User: I'd like to understand the surface this nanobody covers on its target, a gamma-glutamylcyclotransferase family protein from Pseudovibrio, and what makes a design better against it. These are the two chains, each numbered sequentially from its first residue, not by an antibody scheme.
Target sequence: MAVYFAYGRMMHPDEMETKCPGAKCLGPAFMDGYRFIITSEGTHSMVQAPGKRVHGVLWDLRIAHVTVVDSAEALFRRAQDKVLLPVRCGNITRNAIVYFGKTSRTGKPHAKAWDKIVPAAEHWKFPAQYIDELKKWGL
Starting nanobody: EVQLVESGGGLVQAGGSLGLSCSASGLTSRYLEFGWYRQAPGKQREFVARIYSGGITEYADTVKGRFTISRDNAKNTVYLQMNSLKPEDTAVYYCSSSTTSLREYWGQGTLVTVSS

Predicted starting complex, target first:
């Protein structure tokens, strides 16, 4: 099993179940020291930002799901990097697969990359200030 | 149709223990989490405990160390073991669940009264 930190489209439970049927939810989680961006490629990423935090969801994936997530995160198009990083879930820290965009240049989100991010953030009840900042990327 | 049915409520003296259960039936989507909430008279409903489908639990600060949420996956049943009960724990306790379709379901509630 592999632990995955979703902070883009794959935070959405319907999207996750569609792509990775049977993945288990580990709950909302966050990474300190990063802020959310939309890259010039139109997809989600995060960049180092002291004092900031990125919110997401931890999923417990079957091994077969990892390739599906790699594809959904655009790994094979070389638009993203894949790393293992510590992620906070409640009072527990877990090493999780995290995807980063290869560029830190910001831009407007691609519609398919964006349309489920705010609804997912609202479902998981992320802090209101964080959700307000997310929404700015879709303007 | 989805039904959540709570049971186990009742009257208990302060310092005592009580176990609640919640049976879920009719779920057609995979669940994300089960939770317990409570509402005391004249107060807003508040979060008590939650268990995610991957087994991780969360608790309100006011119940940590005293309450334990657990689940039997085979029976689609969630439990709340309440120990060291206090009068301020008096409330109607509600079971809830959310699913991958983002639907939320609620039970009708079970009354817990903790006497001094």
């Amino acid at each position: 099993m592999a632990v995955y930190f979703a902070y883009g489209r794959m935070m959405h439970p319907d999207e996750m179940e569609t792509k990775c049927p049977g993945a288990k939810c580990l709950g909302p989680a966050f990474m300190d020291g990063y802020r959310f961006i939309i890259t010039s490629e139109g997809t989600h990423s995060m960049v180092q930002a002291p004092g900031k935090r990125v919110h997401g969801v931890l999923w417990d994936l079957r091994i077969a799901h990892v390739t599906v997530v790699d594809s959904a995160e655009a790994l094979f198009r070389r638009a993203q990097d894949k790393v293992l990083l510590p992620v906070r879930c409640g009072n527990i820290t877990r090493n999780a697969i995290v995807y980063f965009g290869k560029t830190s240049r910001t831009g407007k989100p691609h519609a398919k990359a964006w349309d489920k991010i705010v609804p997912a953030a609202e479902h998981w009840k992320f802090p209101a200030q964080y959700i307000d900042e997310l929404k700015k990327w879709g303007l | 149709e989805v039904q959540l049915v709570e049971s186990g409520g009742g009257l208990v003296q302060a310092g005592g223990s009580l176990g609640l259960s919640c049976s879920a039936s009719g779920l057609t989507s995979r669940y994300l989490e089960f939770g317990w909430y409570r509402q005391a008279p004249g107060k807003q409903r508040e979060f008590v405990a939650r268990i995610y489908s991957g087994g991780i639990t969360e608790y309100a600060d006011t119940v940590k160390g005293r309450f334990t949420i657990s689940r039997d996956n085979a029976k689609n049943t969630v439990y709340l073991q309440m120990n060291s009960l206090k009068p301020e724990d008096t409330a109607v306790y509600y079971c809830s669940s959310s699913t991958t379709s983002l639907r939320e379901y609620w039970g009708q509630g079970t009354l817990v009264t903790v006497s001094s």
What does the binder sit on?

Reply: It sits on a mostly nonpolar patch where a strand, a helix and some loops meet. The target's strand segment K24 to P28 forms one side, with C25 and L26 in the middle. The helix residues P13, D14, M16 and E17 form another, and W59, H123 and W124 add aromatic surface. All of this is computed: each pose is a model, and each verdict on binding is a prediction based on how good the modelled interface looks, not a measurement.

In the starting design, CDR1 supplies R30, which pairs its positive charge with the target's E17 but also lies near the like-charged K24, and L32, which nestles against P13, W59 and W124. CDR2 runs along the strand. Y52 covers C25, L26, G27 and P28, the side chain of S53 hydrogen-bonds to the backbone of C25, G54 makes a backbone-to-backbone hydrogen bond with C25, and I56 touches L26. In CDR3, T100 has a backbone hydrogen bond with D14 and rests on E17, while L102 meets H12, P13 and H123.

User: Let me start in CDR3. What happens with L102V, which keeps the side chain nonpolar but makes it smaller?

Reply: The L102V variant ranks worse than the parent, so L102 stays. In the parent, L102 touches the target's H12, P13 and H123. V102 keeps P13 and H123 but loses H12. The likely reason is size: valine is shorter than leucine and covers less of this nonpolar and aromatic corner.

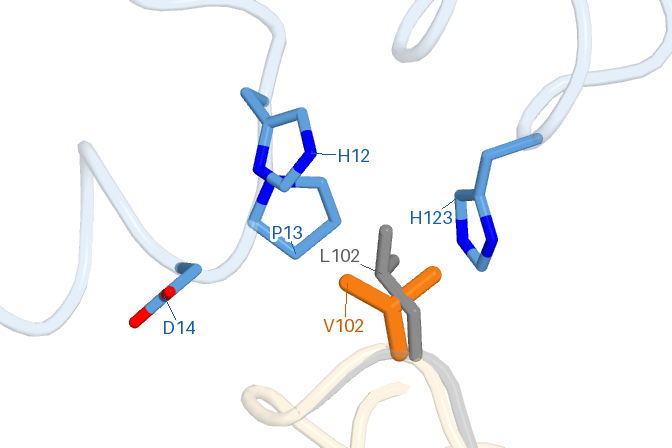
Close-up of L102V, with the old side chain in gray, the new one in orange and the target's H12, P13, D14 and H123 in blue. In every panel, a dashed line is a polar contact in that particular model; only those that persist from model to model count as bonds in the text.

User: Now CDR2. G55 has no side chain to speak of. What does the G55R variant do?

Reply: By the model, it is far less likely to bind, and the parent is unchanged. G55 itself contributes little, only grazing the target's C25. With R55 the model no longer finds a placement it can trust. Arginine is long and charged, so a plausible inference is that this tight stretch of CDR2 has no good place for it.

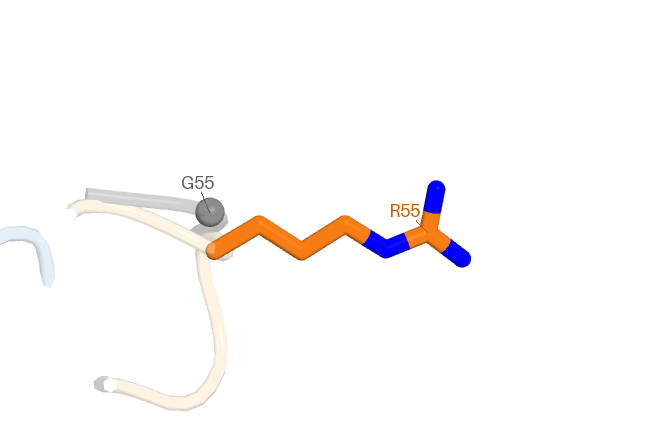
Close-up of G55R, where no target residue is near enough to be drawn.

User: One position earlier, what about G54E, which puts an acidic side chain on the loop?

Reply: G54E is predicted to be strongly deleterious, so G54 is kept. In the parent, the backbone of G54 hydrogen-bonds with the backbone of the target's C25, tying CDR2 to the strand. The variant has no reliable pose, so that bond can't be counted on. Glutamate brings bulk where glycine has none, which may be enough to disturb such a close approach.

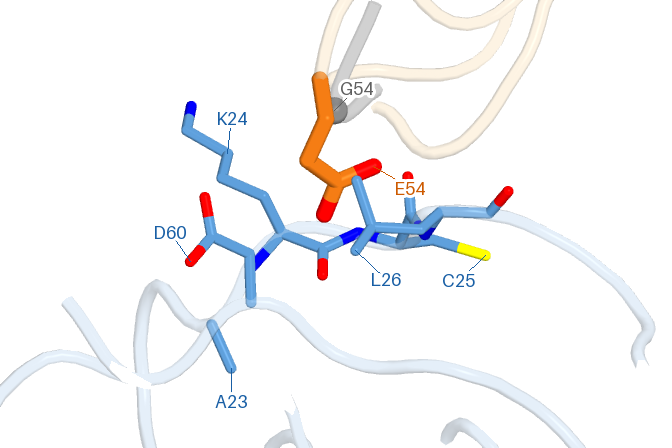
Close-up of G54E, with the variant laid onto the earlier design's pose, beside the target's A23, K24, C25, L26 and D60.

User: And S53Y, next door? Tyrosine also carries a hydroxyl, but on a large aromatic ring.

Reply: Computed binding goes down by a wide margin, and the parent keeps S53. There, the small serine side chain hydrogen-bonds to the backbone of the target's C25. Y53 gives no dependable pose, so that contact is lost from the prediction. Having a hydroxyl is evidently not sufficient in the model; the ring's size is the probable obstacle.

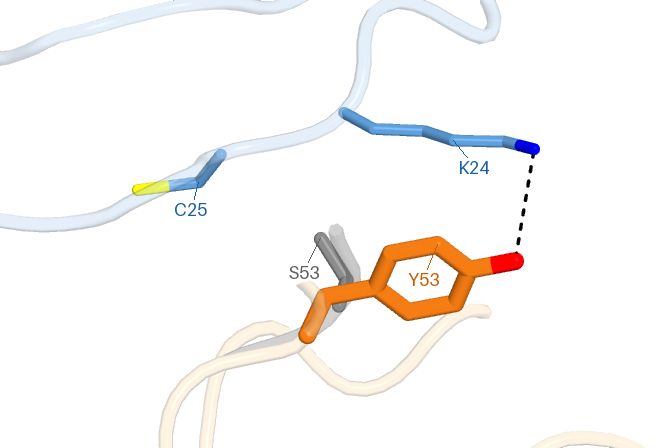
Close-up of S53Y near the target's K24 and C25.

User: Back to G55, this time with an uncharged side chain: G55M?

Reply: This variant also ranks far worse, and the change is not carried forward. The slight touch between G55 and the target's C25 isn't replaced by anything, as M55 settles into no lasting contact with the target. Methionine is nonpolar, so charge alone can't account for the losses at this position. What M55 shares with R55 is length, which makes bulk the simpler inference.

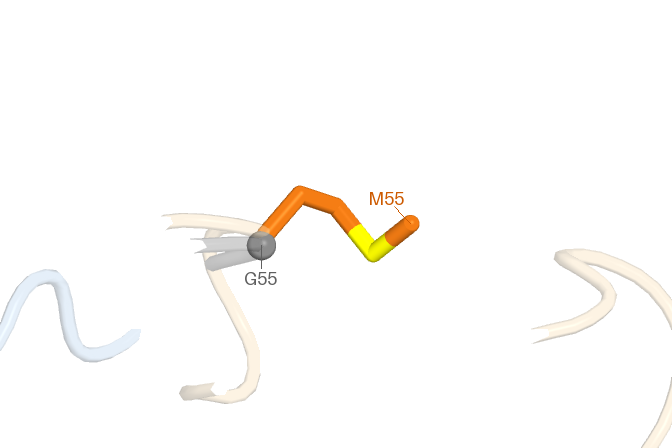
Close-up of G55M, where no target residue is near enough to be drawn.

User: Then try the smallest step at the neighbouring glycine. What does G54A do, adding just a methyl group?

Reply: Even that is predicted to be strongly deleterious, and G54 remains in the parent. The parent's backbone hydrogen bond with the target's C25 is again without a trustworthy pose to support it. Since alanine is so small and uncharged, the inference is that this position tolerates almost no side chain at all.

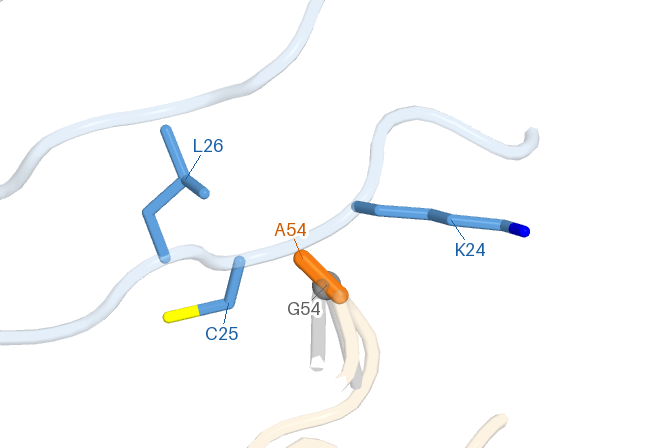
Close-up of G54A beside the target's K24, C25 and L26.

User: Moving to CDR1, what about L32S, a small polar residue in place of leucine?

Reply: The modelled interaction gets much weaker, so L32 stays. In the parent, L32 lies against the target's P13, W59 and W124, a distinctly nonpolar and aromatic setting. S32 leaves the model without a pose to rely on. Serine is both smaller and more polar than leucine, so it is probably a poor substitute for that nonpolar contact.

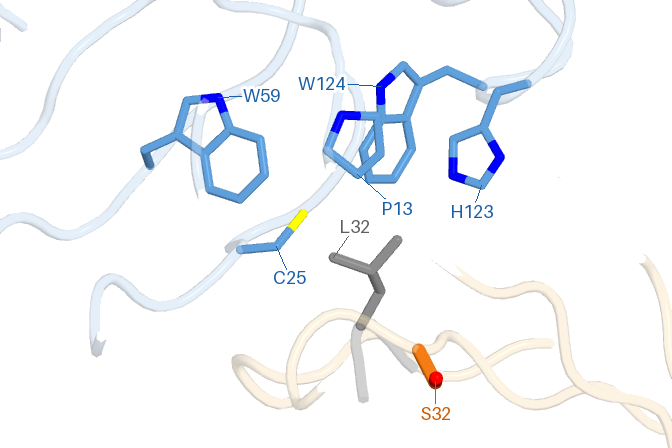
Close-up of L32S beside the target's P13, C25, W59, H123 and W124.

User: In CDR3, what does T100M do, swapping a short, partly polar side chain for a long nonpolar one?

Reply: T100M is more likely to bind, by the model, and it becomes the new parent. T100 rests on the target's E17 and has a backbone hydrogen bond with D14. M100 keeps both and adds P13, M16 and W59. Elsewhere, L32 gains contact with C25. The gain probably comes from the longer nonpolar side chain, which covers more nonpolar surface while the backbone bond stays in place.

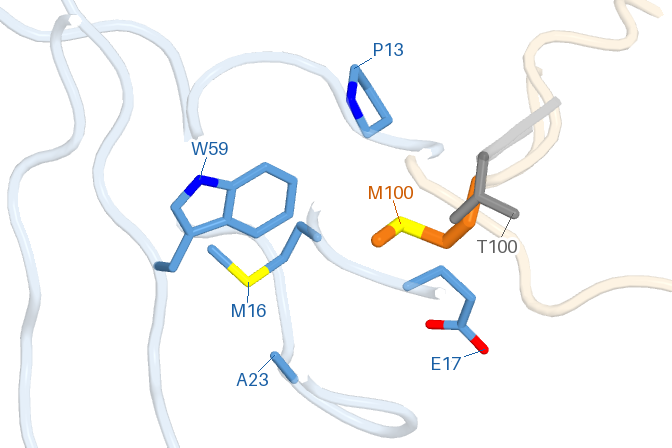
Close-up of T100M beside the target's P13, M16, E17, A23 and W59.

User: With M100 in the parent, what about G54T in CDR2?

Reply: This one ranks far worse than the new parent, which therefore keeps G54. The backbone hydrogen bond between G54 and the target's C25 is once more left without a confident model behind it. Threonine is larger than alanine and smaller than glutamate, so acidic, nonpolar and polar side chains have now all done badly here. Any side chain seems to be the problem, whatever its character.

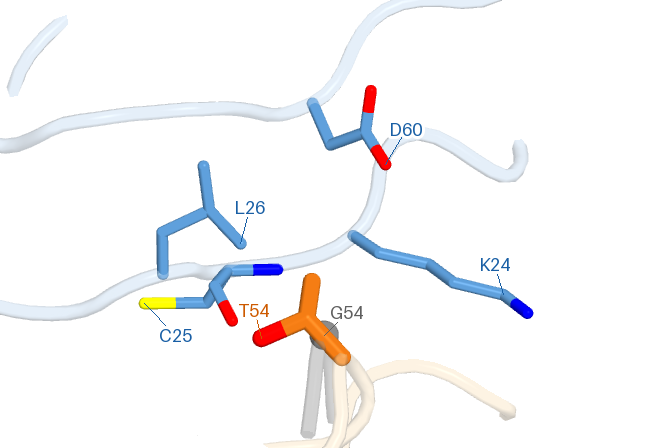
Close-up of G54T, with the variant laid onto the earlier design's pose, beside the target's K24, C25, L26 and D60.

User: What about Y52R, replacing a large aromatic with a long, positively charged side chain?

Reply: Computed binding drops sharply, and Y52 is retained. In the parent, Y52 spreads over the target's C25, L26, G27 and P28, more of the strand than any other CDR2 residue covers. R52 yields no pose worth trusting. Arginine has the length but carries a charge and lacks the ring, a likely mismatch for this largely nonpolar stretch.

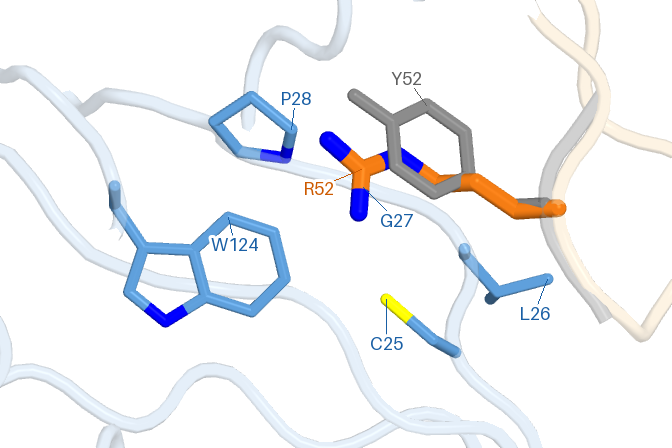
Close-up of Y52R, with the variant laid onto the earlier design's pose, beside the target's C25, L26, G27, P28 and W124.

User: Returning to the new methionine, what does M100F do? It is still large and nonpolar, but aromatic.

Reply: M100F is predicted to be neutral: it ranks about level with the parent, so M100 is kept. F100 holds on to the target's P13, E17 and W59, along with the backbone hydrogen bond to D14, and gives up only M16. It seems that a large nonpolar side chain serves here whether or not it is aromatic.

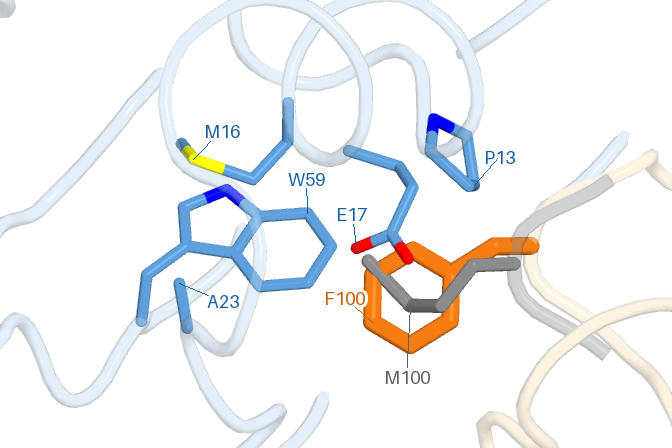
Close-up of M100F beside the target's P13, M16, E17, A23 and W59.

User: At position 52 again, what about Y52S, which keeps a hydroxyl but drops the ring?

Reply: It is far less likely to bind, by the model, and the parent holds on to Y52. The broad contact that Y52 makes with the target's C25, L26, G27 and P28 has no reliable counterpart in the variant. Serine is much too small to cover the same surface, so the lost ring is the natural suspect.

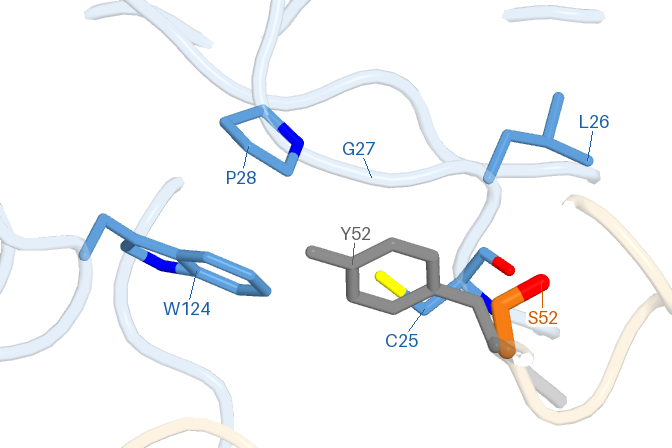
Close-up of Y52S, with the variant laid onto the earlier design's pose, beside the target's C25, L26, G27, P28 and W124.

User: S53Y was tried before M100 came in. Does it behave differently in the present parent?

Reply: No, it still ranks far worse, and S53 stays. The parent's serine side chain hydrogen-bonds to the backbone of the target's C25, and Y53 again comes without a convincing pose. The better contacts around M100 do not rescue it. As before, the ring's bulk is the likeliest difficulty.

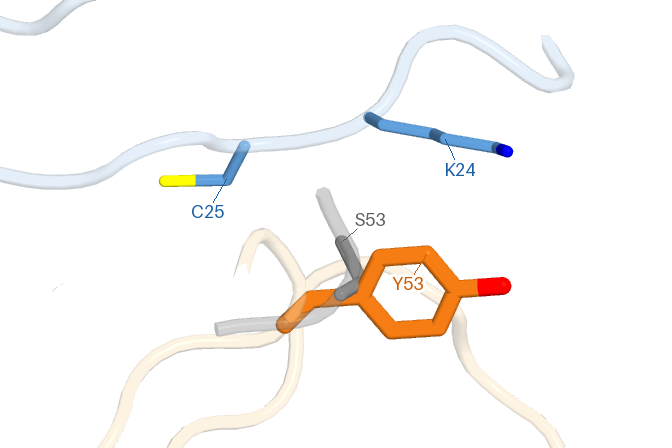
Close-up of S53Y in the parent carrying M100, near the target's K24 and C25.

User: And L32N in CDR1? Asparagine is closer to leucine in size than serine is, but polar.

Reply: L32N is predicted to be strongly deleterious, so the parent is unchanged. L32 now touches the target's C25 as well as P13, W59 and W124, and the variant has no dependable pose to preserve any of that. Because asparagine is not especially small, polarity looks like the shared fault of N32 and S32 in this nonpolar pocket.

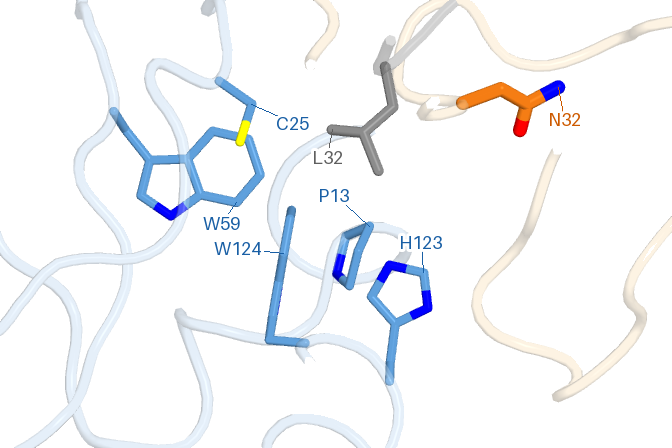
Close-up of L32N beside the target's P13, C25, W59, H123 and W124.

User: Position 100 once more: what does M100V do, staying nonpolar but getting shorter?

Reply: The modelled interaction becomes much weaker, and M100 is kept. V100 retains the backbone hydrogen bond with the target's D14 and the contact with E17, but loses P13, M16 and W59. Those are the very contacts that came with T100M. Being nonpolar is apparently not enough; the side chain must also be long enough to reach.

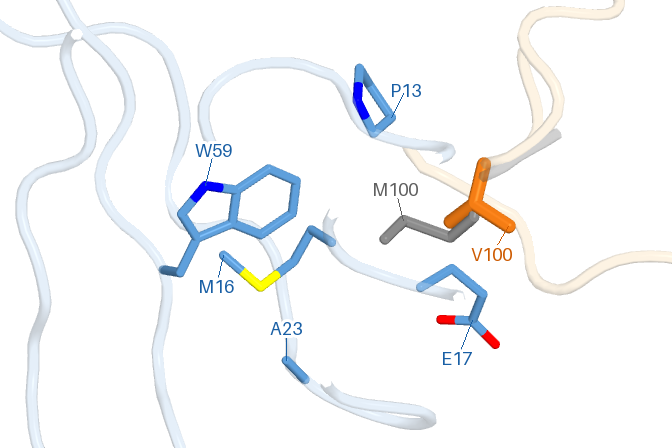
Close-up of M100V beside the target's P13, M16, E17, A23 and W59.

User: What if L102 gets larger instead of smaller, as in L102Y?

Reply: This variant ranks far worse than the parent, so leucine stays at 102. The contacts do not explain it: Y102 touches the target's H12, P13 and H123, just as L102 does. A larger, more polar side chain may fit less comfortably, but that is only a guess. It is a useful reminder that the same list of neighbours does not guarantee an equally good predicted interface.

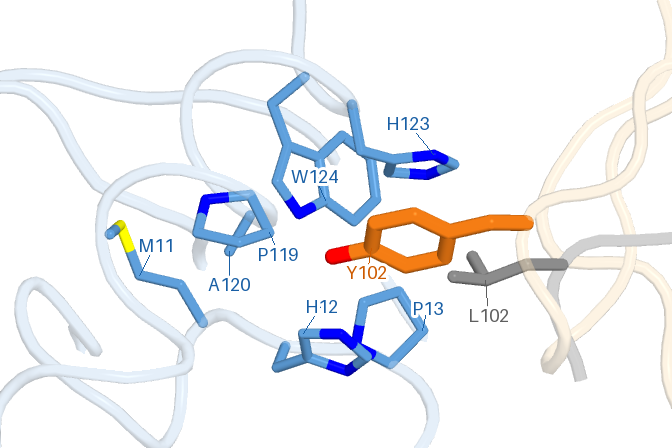
Close-up of L102Y beside the target's M11, H12, P13, P119, A120, H123 and W124.

User: And Y52L, which is nonpolar but has no aromatic ring?

Reply: Computed binding falls steeply, and Y52 survives again. The tyrosine's contacts with the target's C25, L26, G27 and P28 are not replaced by any pose the model is confident in. Leucine is nonpolar, so that quality alone doesn't suffice. Arginine, serine and leucine all lack a broad aromatic ring, which is the simplest inference for what this position needs.

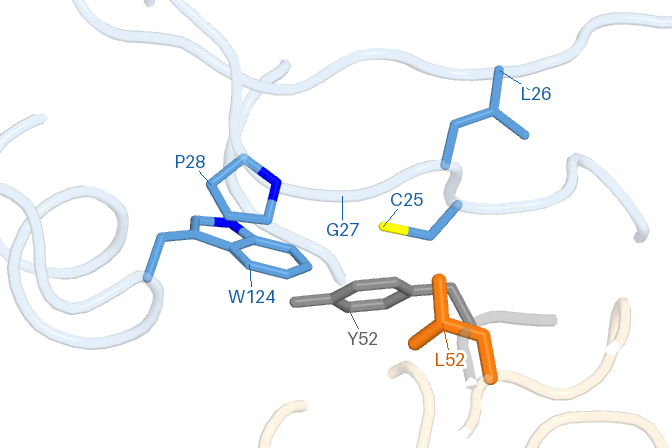
Close-up of Y52L beside the target's C25, L26, G27, P28 and W124.

User: At the far end of CDR2, what does I56V do? It trims a nonpolar side chain slightly.

Reply: I56V ranks better than the parent and is carried forward. Its own contact is no different: V56 touches the target's L26, as I56 did. What changes is nearby, where Y52 gains contact with W124. Perhaps the slightly smaller side chain lets CDR2 settle a little differently, but the contacts don't establish that.

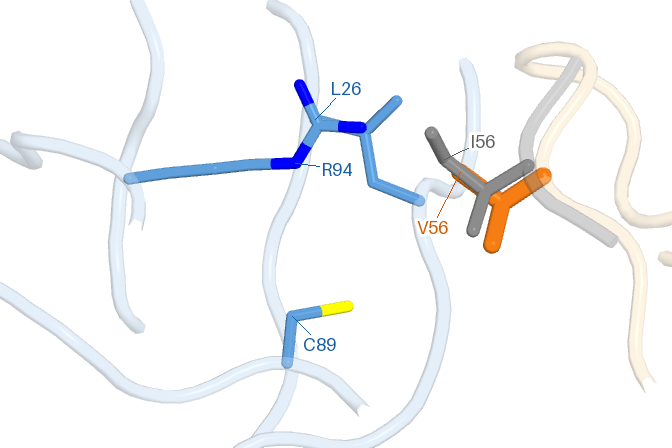
Close-up of I56V beside the target's L26, C89 and R94.

User: So which design comes out best overall, and how does it compare with the start?

Reply: The best is the parent carrying T100M/I56V, and it ranks far better than the starting design, with a confidently modelled interface.
Final nanobody: EVQLVESGGGLVQAGGSLGLSCSASGLTSRYLEFGWYRQAPGKQREFVARIYSGGVTEYADTVKGRFTISRDNAKNTVYLQMNSLKPEDTAVYYCSSSTMSLREYWGQGTLVTVSS

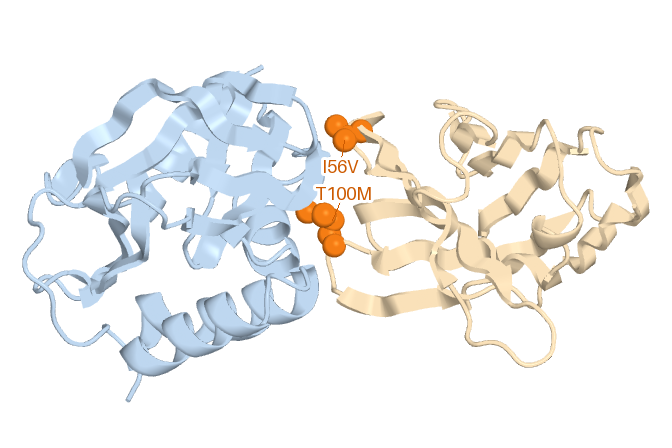
The whole final complex, with the target in pale blue, the nanobody in pale orange and the changed side chains, M100 and V56, as orange spheres.

User: What, then, does this target want from a binder?

Reply: The predictions favor a nonpolar, closely fitted interface held by a few backbone hydrogen bonds. In CDR3, position 100 wants a long or large nonpolar side chain over the target's P13 and W59: methionine and phenylalanine rank alike, while threonine and valine fall short. Position 102 favors leucine, since both a smaller and a larger replacement rank worse.

In CDR1, position 32 calls for a nonpolar side chain against P13, C25, W59 and W124, and polar ones are best avoided. R30 pairs with the acidic E17 throughout, but no change was tried there, so its importance is untested.

CDR2 is the least forgiving region. Position 52 favors tyrosine, whose aromatic ring lies on the strand and, in the final model, also reaches W124. Position 53 favors a small serine that can hydrogen-bond to the backbone of C25, with tyrosine too bulky. Positions 54 and 55 are best left as glycine, since every side chain tried at either one ranks far worse. At 56, a compact nonpolar residue suits L26, with valine ahead of isoleucine for reasons the contacts leave open.

The broader lesson is to add nonpolar reach where the target offers uncovered surface, as at position 100, and to avoid adding bulk where the loop already lies close to the strand.